How can a nanobody grip a surface where greasy side chains lie beside charged ones? The site on this OmpR/PhoB-type domain-containing protein from Phytobacter massiliensis is largely helical, and a binder must cover its hydrocarbon without leaving buried charges unpaired. All structures and binding outcomes here are predicted, not measured.

Target: MKLYGYFILPYTQFELSHRQLVNIERSMATRRTVRTVMADVYFRVLLYIVQNADKDIIRDDEIVATVWGPNAPEKIFRELNSIVDDLRIMLAPIGVDNYPLITRVGNEGYKIKSDMIEPLYSQSPACAA

Starting nanobody: EVQLVESGGGLVQPGGSLRLSCAASGSIISIDIMAWYRQAPGKGRELVAGINSNDSPTYADSVKGRFTISRDNAKNTLYLQMNSLRPEDTAVYYCAFKIRPPGSPENPRYWGQGTLVTVSS

Backbone model:
């Protein structure tokens, strides 16, 4: 089994190999893939946050060190805040007034609601096309 | 190149309304996110409202029910209708778009120069 991505309630599929967000609800309705391809830094930030969803606090310095390296300049912390703002906007579902998927925790880091995230595994049956 | 121009700021009394506009110009393949930020004197820049490619809005708690974000895709223009304005809404308001220009694999963020909103008696 191979981790393919994550399903993020209510209808977003975060795909690892294609580095994209797919709106499953609209893709089914329109019968074509409704997607947003992610820039590398956005992909890596979201992946780290999702992979650490069980933590009470996903620390700023951990995200920065993983994505930008251990010697990242102070200004990168402001860039991280902007990236997380963009991620919240990207992930916002239609018709949901309060969507607290990713929230700021003091001045230390972020928290993501792990009960809104499910890992997706692919299996390739030998005879399937 | 890609440029963002805000307009619509000004001086207004508490309880009043303003409508901000932000128009994008230049060579644009796609626009991913459109957002309004604000920065009050001596404070950090904060997200006010954003809208994604599915037209789903996001609002800061402090502006919910008072501000409405919308866009006109044919004109690459973003709007912010600000109602029931309060003195604490006084700030420079910036638009920010994530735009993919031709030949780019990424959607860099572009910022406007800002428009001042002052809410004062």
């Amino acid at each position: 089994m191979k981790l393919y991505g994550y399903f993020i309630l209510p209808y977003t599929q975060f795909e690892l190999s294609h580095r994209q967000l797919v709106n499953i609800e609209r893709s089914m309705a329109t019968r074509r893939t409704v997607r947003t391809v992610m820039a590398d830094v956005y992909f890596r930030v979201l992946l780290y946050i999702v992979q650490n969803a069980d933590k009470d606090i996903i620390r700023d310095d951990e995200i920065v060190a993983t994505v930008w390296g251990p010697n990242a300049p102070e200004k990168i912390f402001r860039e991280l805040n902007s990236i997380v703002d963009d991620l919240r906007i990207m992930l916002a579902p239609i018709g949901v007034d309060n969507y607290p998927l990713i929230t700021r925790v003091g001045n230390e880091g972020y928290k993501i609601k792990s009960d809104m995230i499910e890992p997706l595994y692919s299996q390739s049956p030998a005879c399937a096309a | 190149e890609v440029q963002l121009v805000e307009s619509g700021g000004g001086l207004v009394q508490p309880g009043g309304s303003l409508r901000l506009s932000c128009a994008a110009s230049g060579s644009i393949i796609s626009i991913d996110i459109m957002a309004w930020y604000r920065q009050a004197p001596g404070k950090g820049r904060e997200l006010v409202a954003g809208i994604n490619s599915n037209d789903s809005p996001t609002y800061a708690d402090s502006v919910k029910g008072r501000f409405t974000i919308s866009r006109d895709n044919a004109k690459n223009t973003l709007y912010l209708q600000m109602n029931s304005l309060r003195p604490e809404d006084t700030a420079v308001y910036y638009c920010a778009f994530k735009i993919r220009p031709p030949g780019s694999p990424e959607n860099p963020r572009y910022w406007g120069q800002g428009t001042l909103v002052t809410v004062s008696s």

Numbering runs sequentially along each chain, not by an antibody scheme. Every replacement is in the binder, and each round is made from and compared with the best design so far.

## Round 1

In CDR2, G50 grazes target I89, while N54 hydrogen-bonds to target R26 and rests on I94. What do G50A and N54G do to target engagement?

They probably weaken it greatly. No reliable pose emerges. An added methyl may crowd I89, or the lost hydrogen bond may matter.

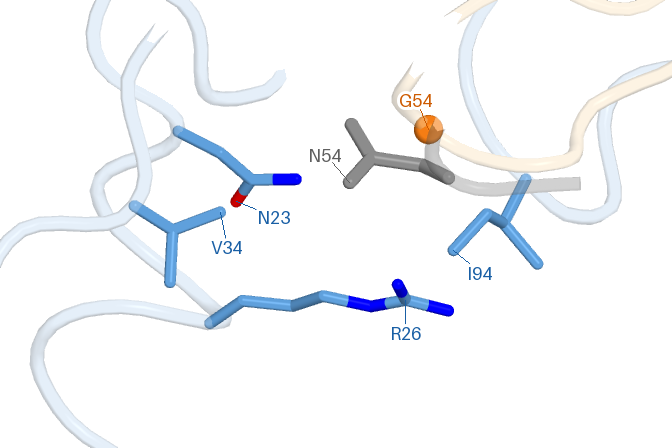
N54G on the earlier pose near target R26 and I94, with the old side chain gray, the new orange and target residues blue. The close-ups each come from a single predicted structure, whose polar contacts are dashed; some don't hold up in repeat predictions, and the text doesn't count them.

## Round 2

I33 in CDR1 lies against target D86, I89 and M90, and K98 in CDR3 against target Y42 and D86. Is the binder improved by I33W with K98E?

It appears not; predicted binding worsens sharply. The complex has no convincing arrangement. Tryptophan may be too large, and glutamate could repel D86.

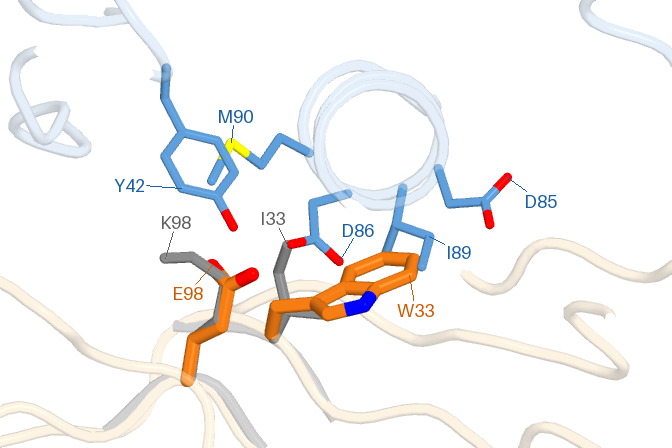
I33W and K98E on the earlier pose near target Y42, D86 and I89.

## Round 3

In CDR2, P57 brushes target A92 and T58 brushes target R88, I89 and A92; K98 meets target Y42 and D86. Do P57I, T58R and K98E increase, decrease or preserve binding?

Predicted binding decreases. The nanobody docks differently: R58 pairs with target D86 and touches M90, E98 pairs with target R88, and I57 has no lasting contact. The new charges may favor a poorer orientation.

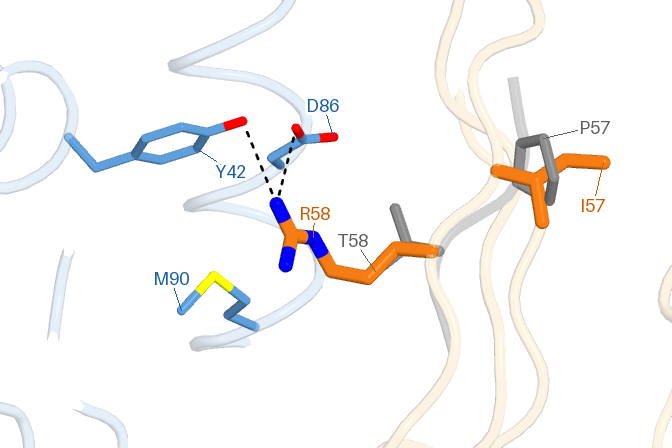
T58R and P57I near target D86 and M90, with the old binder overlaid on the new pose.

## Round 4

D32 in CDR1 skims target T36 and M90. R109 in CDR3 hydrogen-bonds to target Y42 and forms a salt bridge with D86. How is binding affected by D32P and R109V?

Very negatively, by prediction. No dependable pose is found. Valine cannot replace arginine's polar bonds, and proline may also distort CDR1.

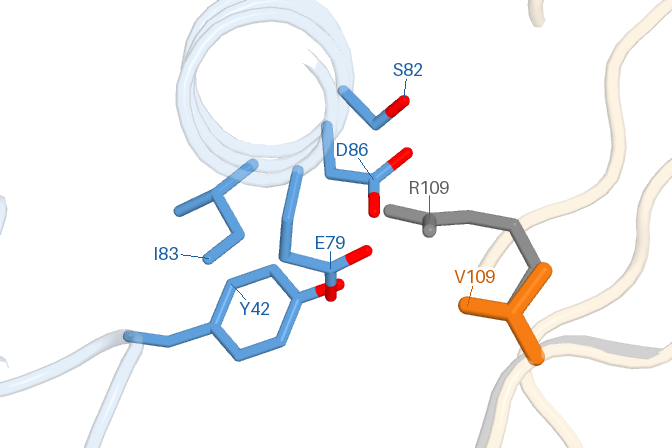
R109V on the earlier pose near target Y42 and D86.

## Round 5

S56 hydrogen-bonds to the target backbone at A92 and I94 and contacts P93. T58 grazes target R88, I89 and A92, while P102 in CDR3 has no steady partner. How do S56G, T58I and P102R change binding?

They boost predicted binding, and all are carried forward. I58 packs against target R88 and I89, G56 only skims the target's A92–I94 loop, and R102 remains unengaged. Binder N52 gains a hydrogen bond to target M90's backbone. Better hydrophobic cover and a closer-fitting CDR2 may outweigh serine's lost bonds.

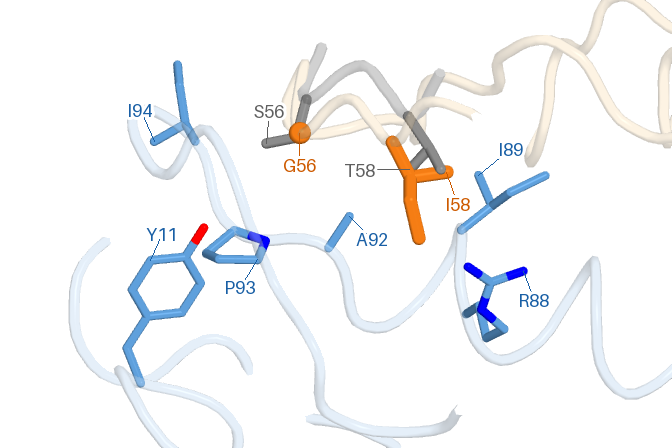
S56G and T58I near target R88, I89 and A92–I94.

## Round 6

N52 in CDR2 hydrogen-bonds to the target backbone at I89, M90 and A92, and I58 covers target R88 and I89. Are N52R and I58T likely to be harmful?

Yes, likely very harmful. R52 reaches target T36 but keeps only the M90 backbone bond, T58 makes glancing contact, and binder N54 loses its bond to target R26. Asparagine's short amide probably suits this backbone better.

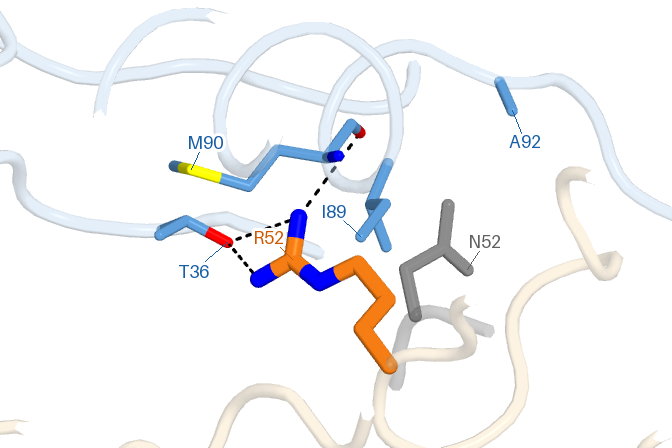
N52R near target T36, I89, M90 and A92.

## Round 7

I33 touches target D86, I89 and M90, and K98 now hydrogen-bonds to target Y42. What do I33V and K98L mean for engagement?

It is probably stronger, and both replacements stay. V33 retains I89 and M90, while L98 packs against Y42 and D86. Binder D32 settles against target T36, and R109 regains its Y42 hydrogen bond. Leucine may cover the aromatic ring without the cost of burying a charge, though valine could contribute too.

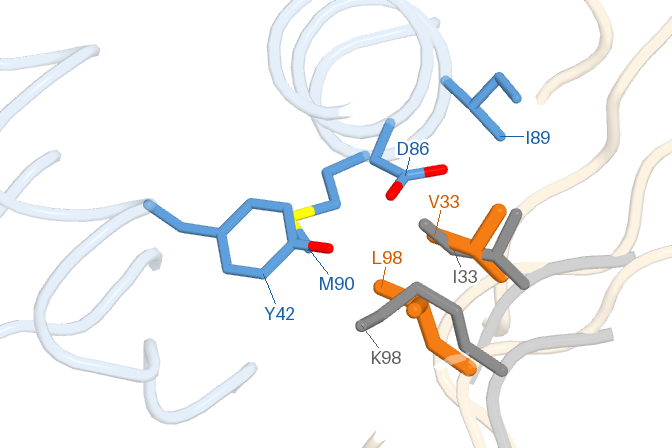
I33V and K98L near target Y42, D86, I89 and M90.

## Round 8

N54 now only brushes target N23, R26, V34 and I94, while I58 rests on target R88 and I89. Do N54G and I58T improve the binder?

Apparently not; predicted binding worsens. G54 brushes the same residues, but T58 loses R88. Binder framework residues Y37 and L47 release target D85, though D55 gains a salt bridge to target R26. Reduced packing plausibly outweighs the new polar contacts.

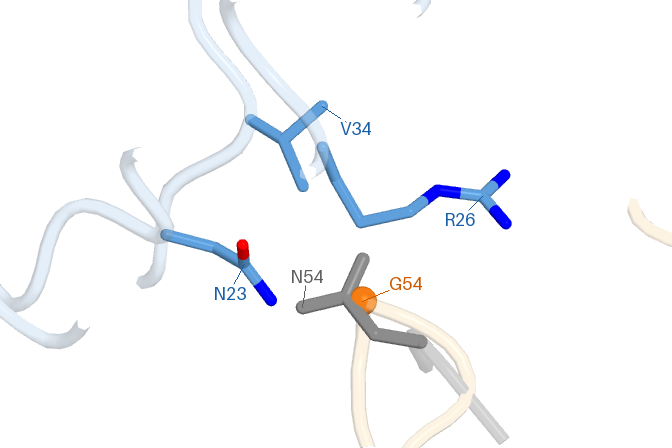
N54G near target N23, R26 and V34.

## Round 9

D55 in CDR2 leans on target I94, G56 skims the same target loop, and L98 covers target Y42 and D86. With D55W, G56S and L98F, does binding rise, fall or hold?

It is expected to fall steeply. No credible pose results. Serine was accommodated in the starting design, so crowding by the aromatic rings is a reasonable suspicion.

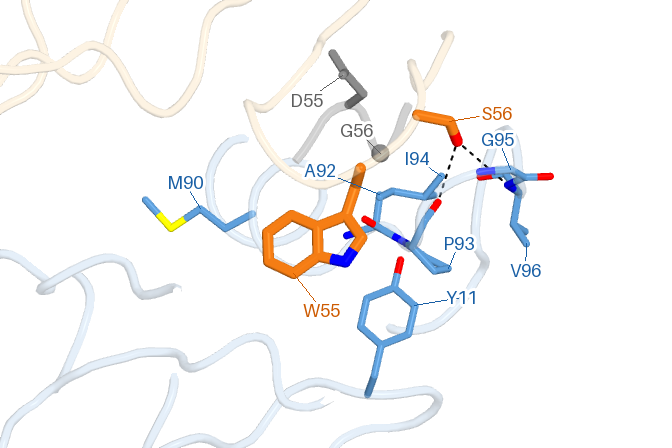
D55W and G56S near target A92, P93 and I94.

## Round 10

P57 lightly touches target A92, P93 and I94; P108 in CDR3 has no persistent contact. How is binding affected by P57T and P108E?

Positively, by prediction, and both are kept. T57 still just grazes A92 and P93, and E108 finds no steady partner, so their own contacts do not explain the gain. Removing prolines may let the loops settle: binder V33 now meets target D86, and E106 meets target A39.

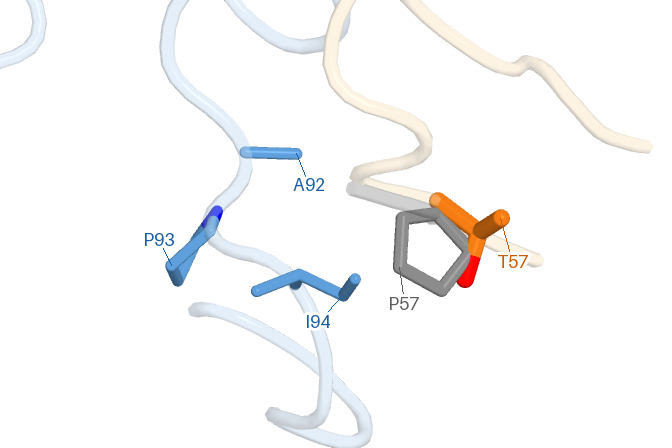
P57T near target A92, P93 and I94.

## Round 11

G50 grazes target I89, N54 again hydrogen-bonds to target R26, and G56 skims target A92–I94. How do G50P, N54R and G56A change binding?

They severely erode predicted binding. The nanobody shifts, putting P50 on target L9 and P10, R54 at target S114's backbone, and A56 on target D115 and M116. The altered CDR2 probably no longer fits its original site.

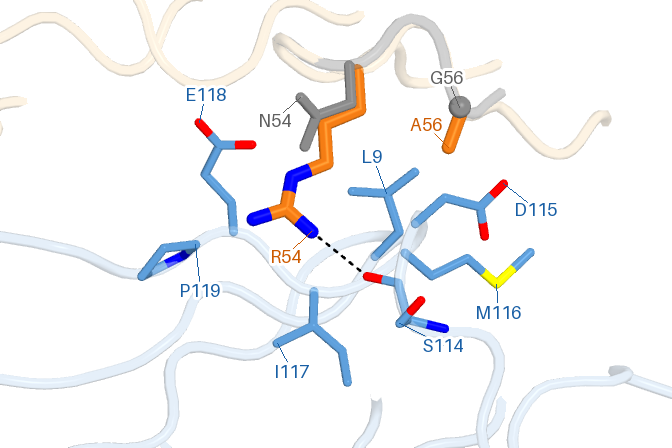
N54R and G56A near target S114, D115 and M116, with the old binder overlaid on the new pose.

## Round 12

G56 sits lightly against target A92–I94, and I58 covers target R88 and I89. Are G56D and I58Y likely to do harm?

Yes, probably a great deal. D56 packs on the loop and hydrogen-bonds to target Y11 and I94's backbone, but Y58 keeps only R88. Uncovering I89 or partly burying aspartate may cost more than the added bonds repay.

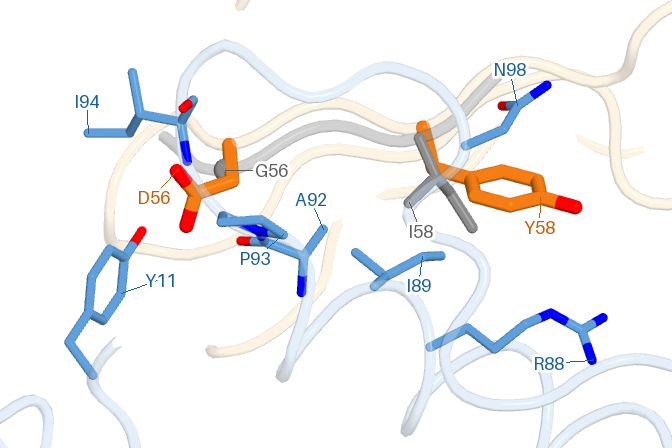
G56D and I58Y near target Y11, R88, I89 and I94.

## Round 13

G56 borders target A92–I94. R109 now forms salt bridges with target E79 and D86 and hydrogen-bonds to Y42 and S82's backbone. What do G56H and R109L do to engagement?

They probably make it far weaker. No trustworthy pose remains. Leucine, like valine earlier, cannot satisfy this acidic patch, and histidine may crowd the loop.

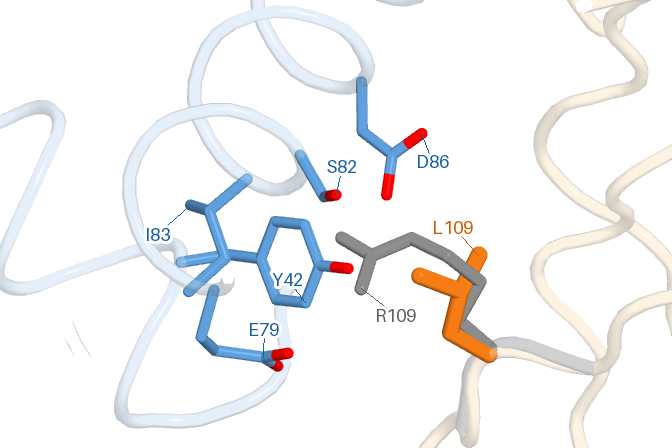
R109L on the earlier pose near target Y42, E79, S82 and D86.

## Round 14

G56 grazes target A92–I94, and I58 packs against target R88 and I89. Is the binder improved by G56F and I58W?

It appears not; predicted binding is much worse. F56 lies on the loop, but W58 scarcely reaches I89, and binder N52 loses its bond to target M90's backbone. The rings may prop CDR2 away from the helix.

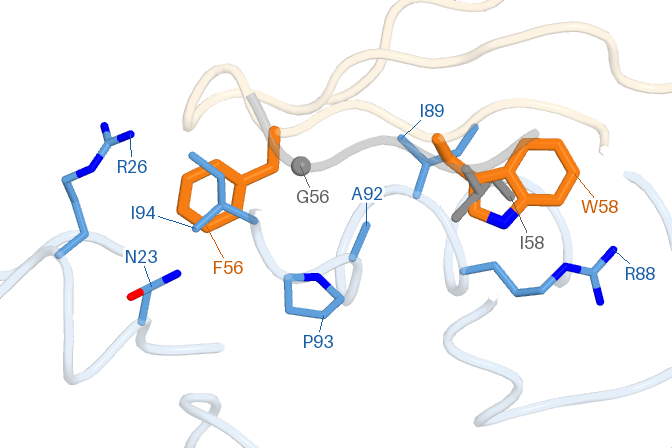
G56F and I58W near target R88, I89 and A92–I94.

## Round 15

V33 contacts target D86, I89 and M90, and G56 skims target A92–I94. Do V33F and G56A increase, decrease or preserve binding?

Predicted binding decreases greatly. F33 touches the same residues and A56 packs on the loop, but the binder's framework loses Y37's hydrogen bond to target D85 and K64's packing on target N98. Extra bulk may tilt the nanobody.

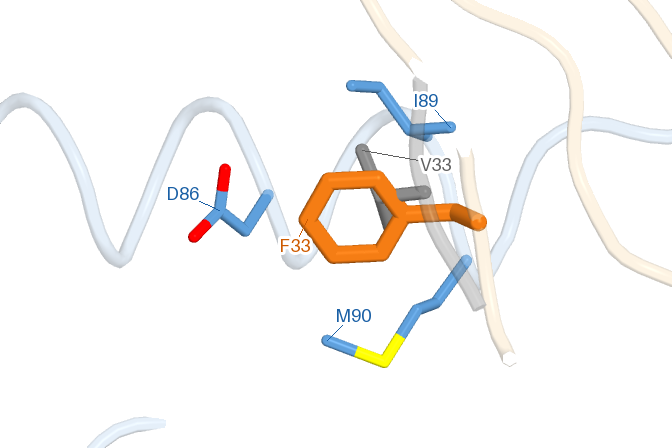
V33F near target D86, I89 and M90.

## The resulting design

The best design is that of round 10, carrying I33V, S56G, P57T, T58I, K98L, P102R and P108E. It is predicted to bind far better than the start, with a confidently modelled interface.

Final nanobody: EVQLVESGGGLVQPGGSLRLSCAASGSIISIDVMAWYRQAPGKGRELVAGINSNDGTIYADSVKGRFTISRDNAKNTLYLQMNSLRPEDTAVYYCAFLIRPRGSPENERYWGQGTLVTVSS

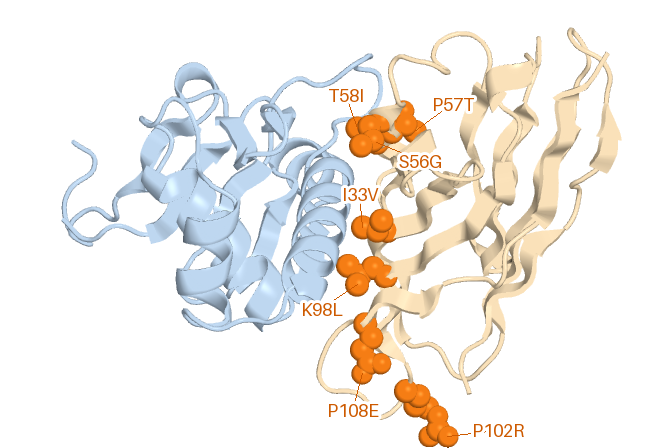
The final complex, with the target pale blue, the binder pale orange and side chains that differ from the start as orange spheres.

## What the target wants

Replacements always came in groups, so single-position preferences are inferences. The predictions favor aliphatic cover for target I89, M90 and Y42, supplied by binder V33, L47, I58 and L98. They favor arginine at binder position 109, facing target E79 and D86, and a short amide at 52 to bond with the target backbone. Binder N54 and Y37 add hydrogen bonds to target R26 and D85, and glycines at binder 50 and 56 appear to allow a close approach.

The predictions discourage aromatic bulk at binder 33, 56 and 58, glutamate at 98 and hydrophobic substitutes for R109. Extra contacts at one position seem to be worth little when they loosen the fit elsewhere.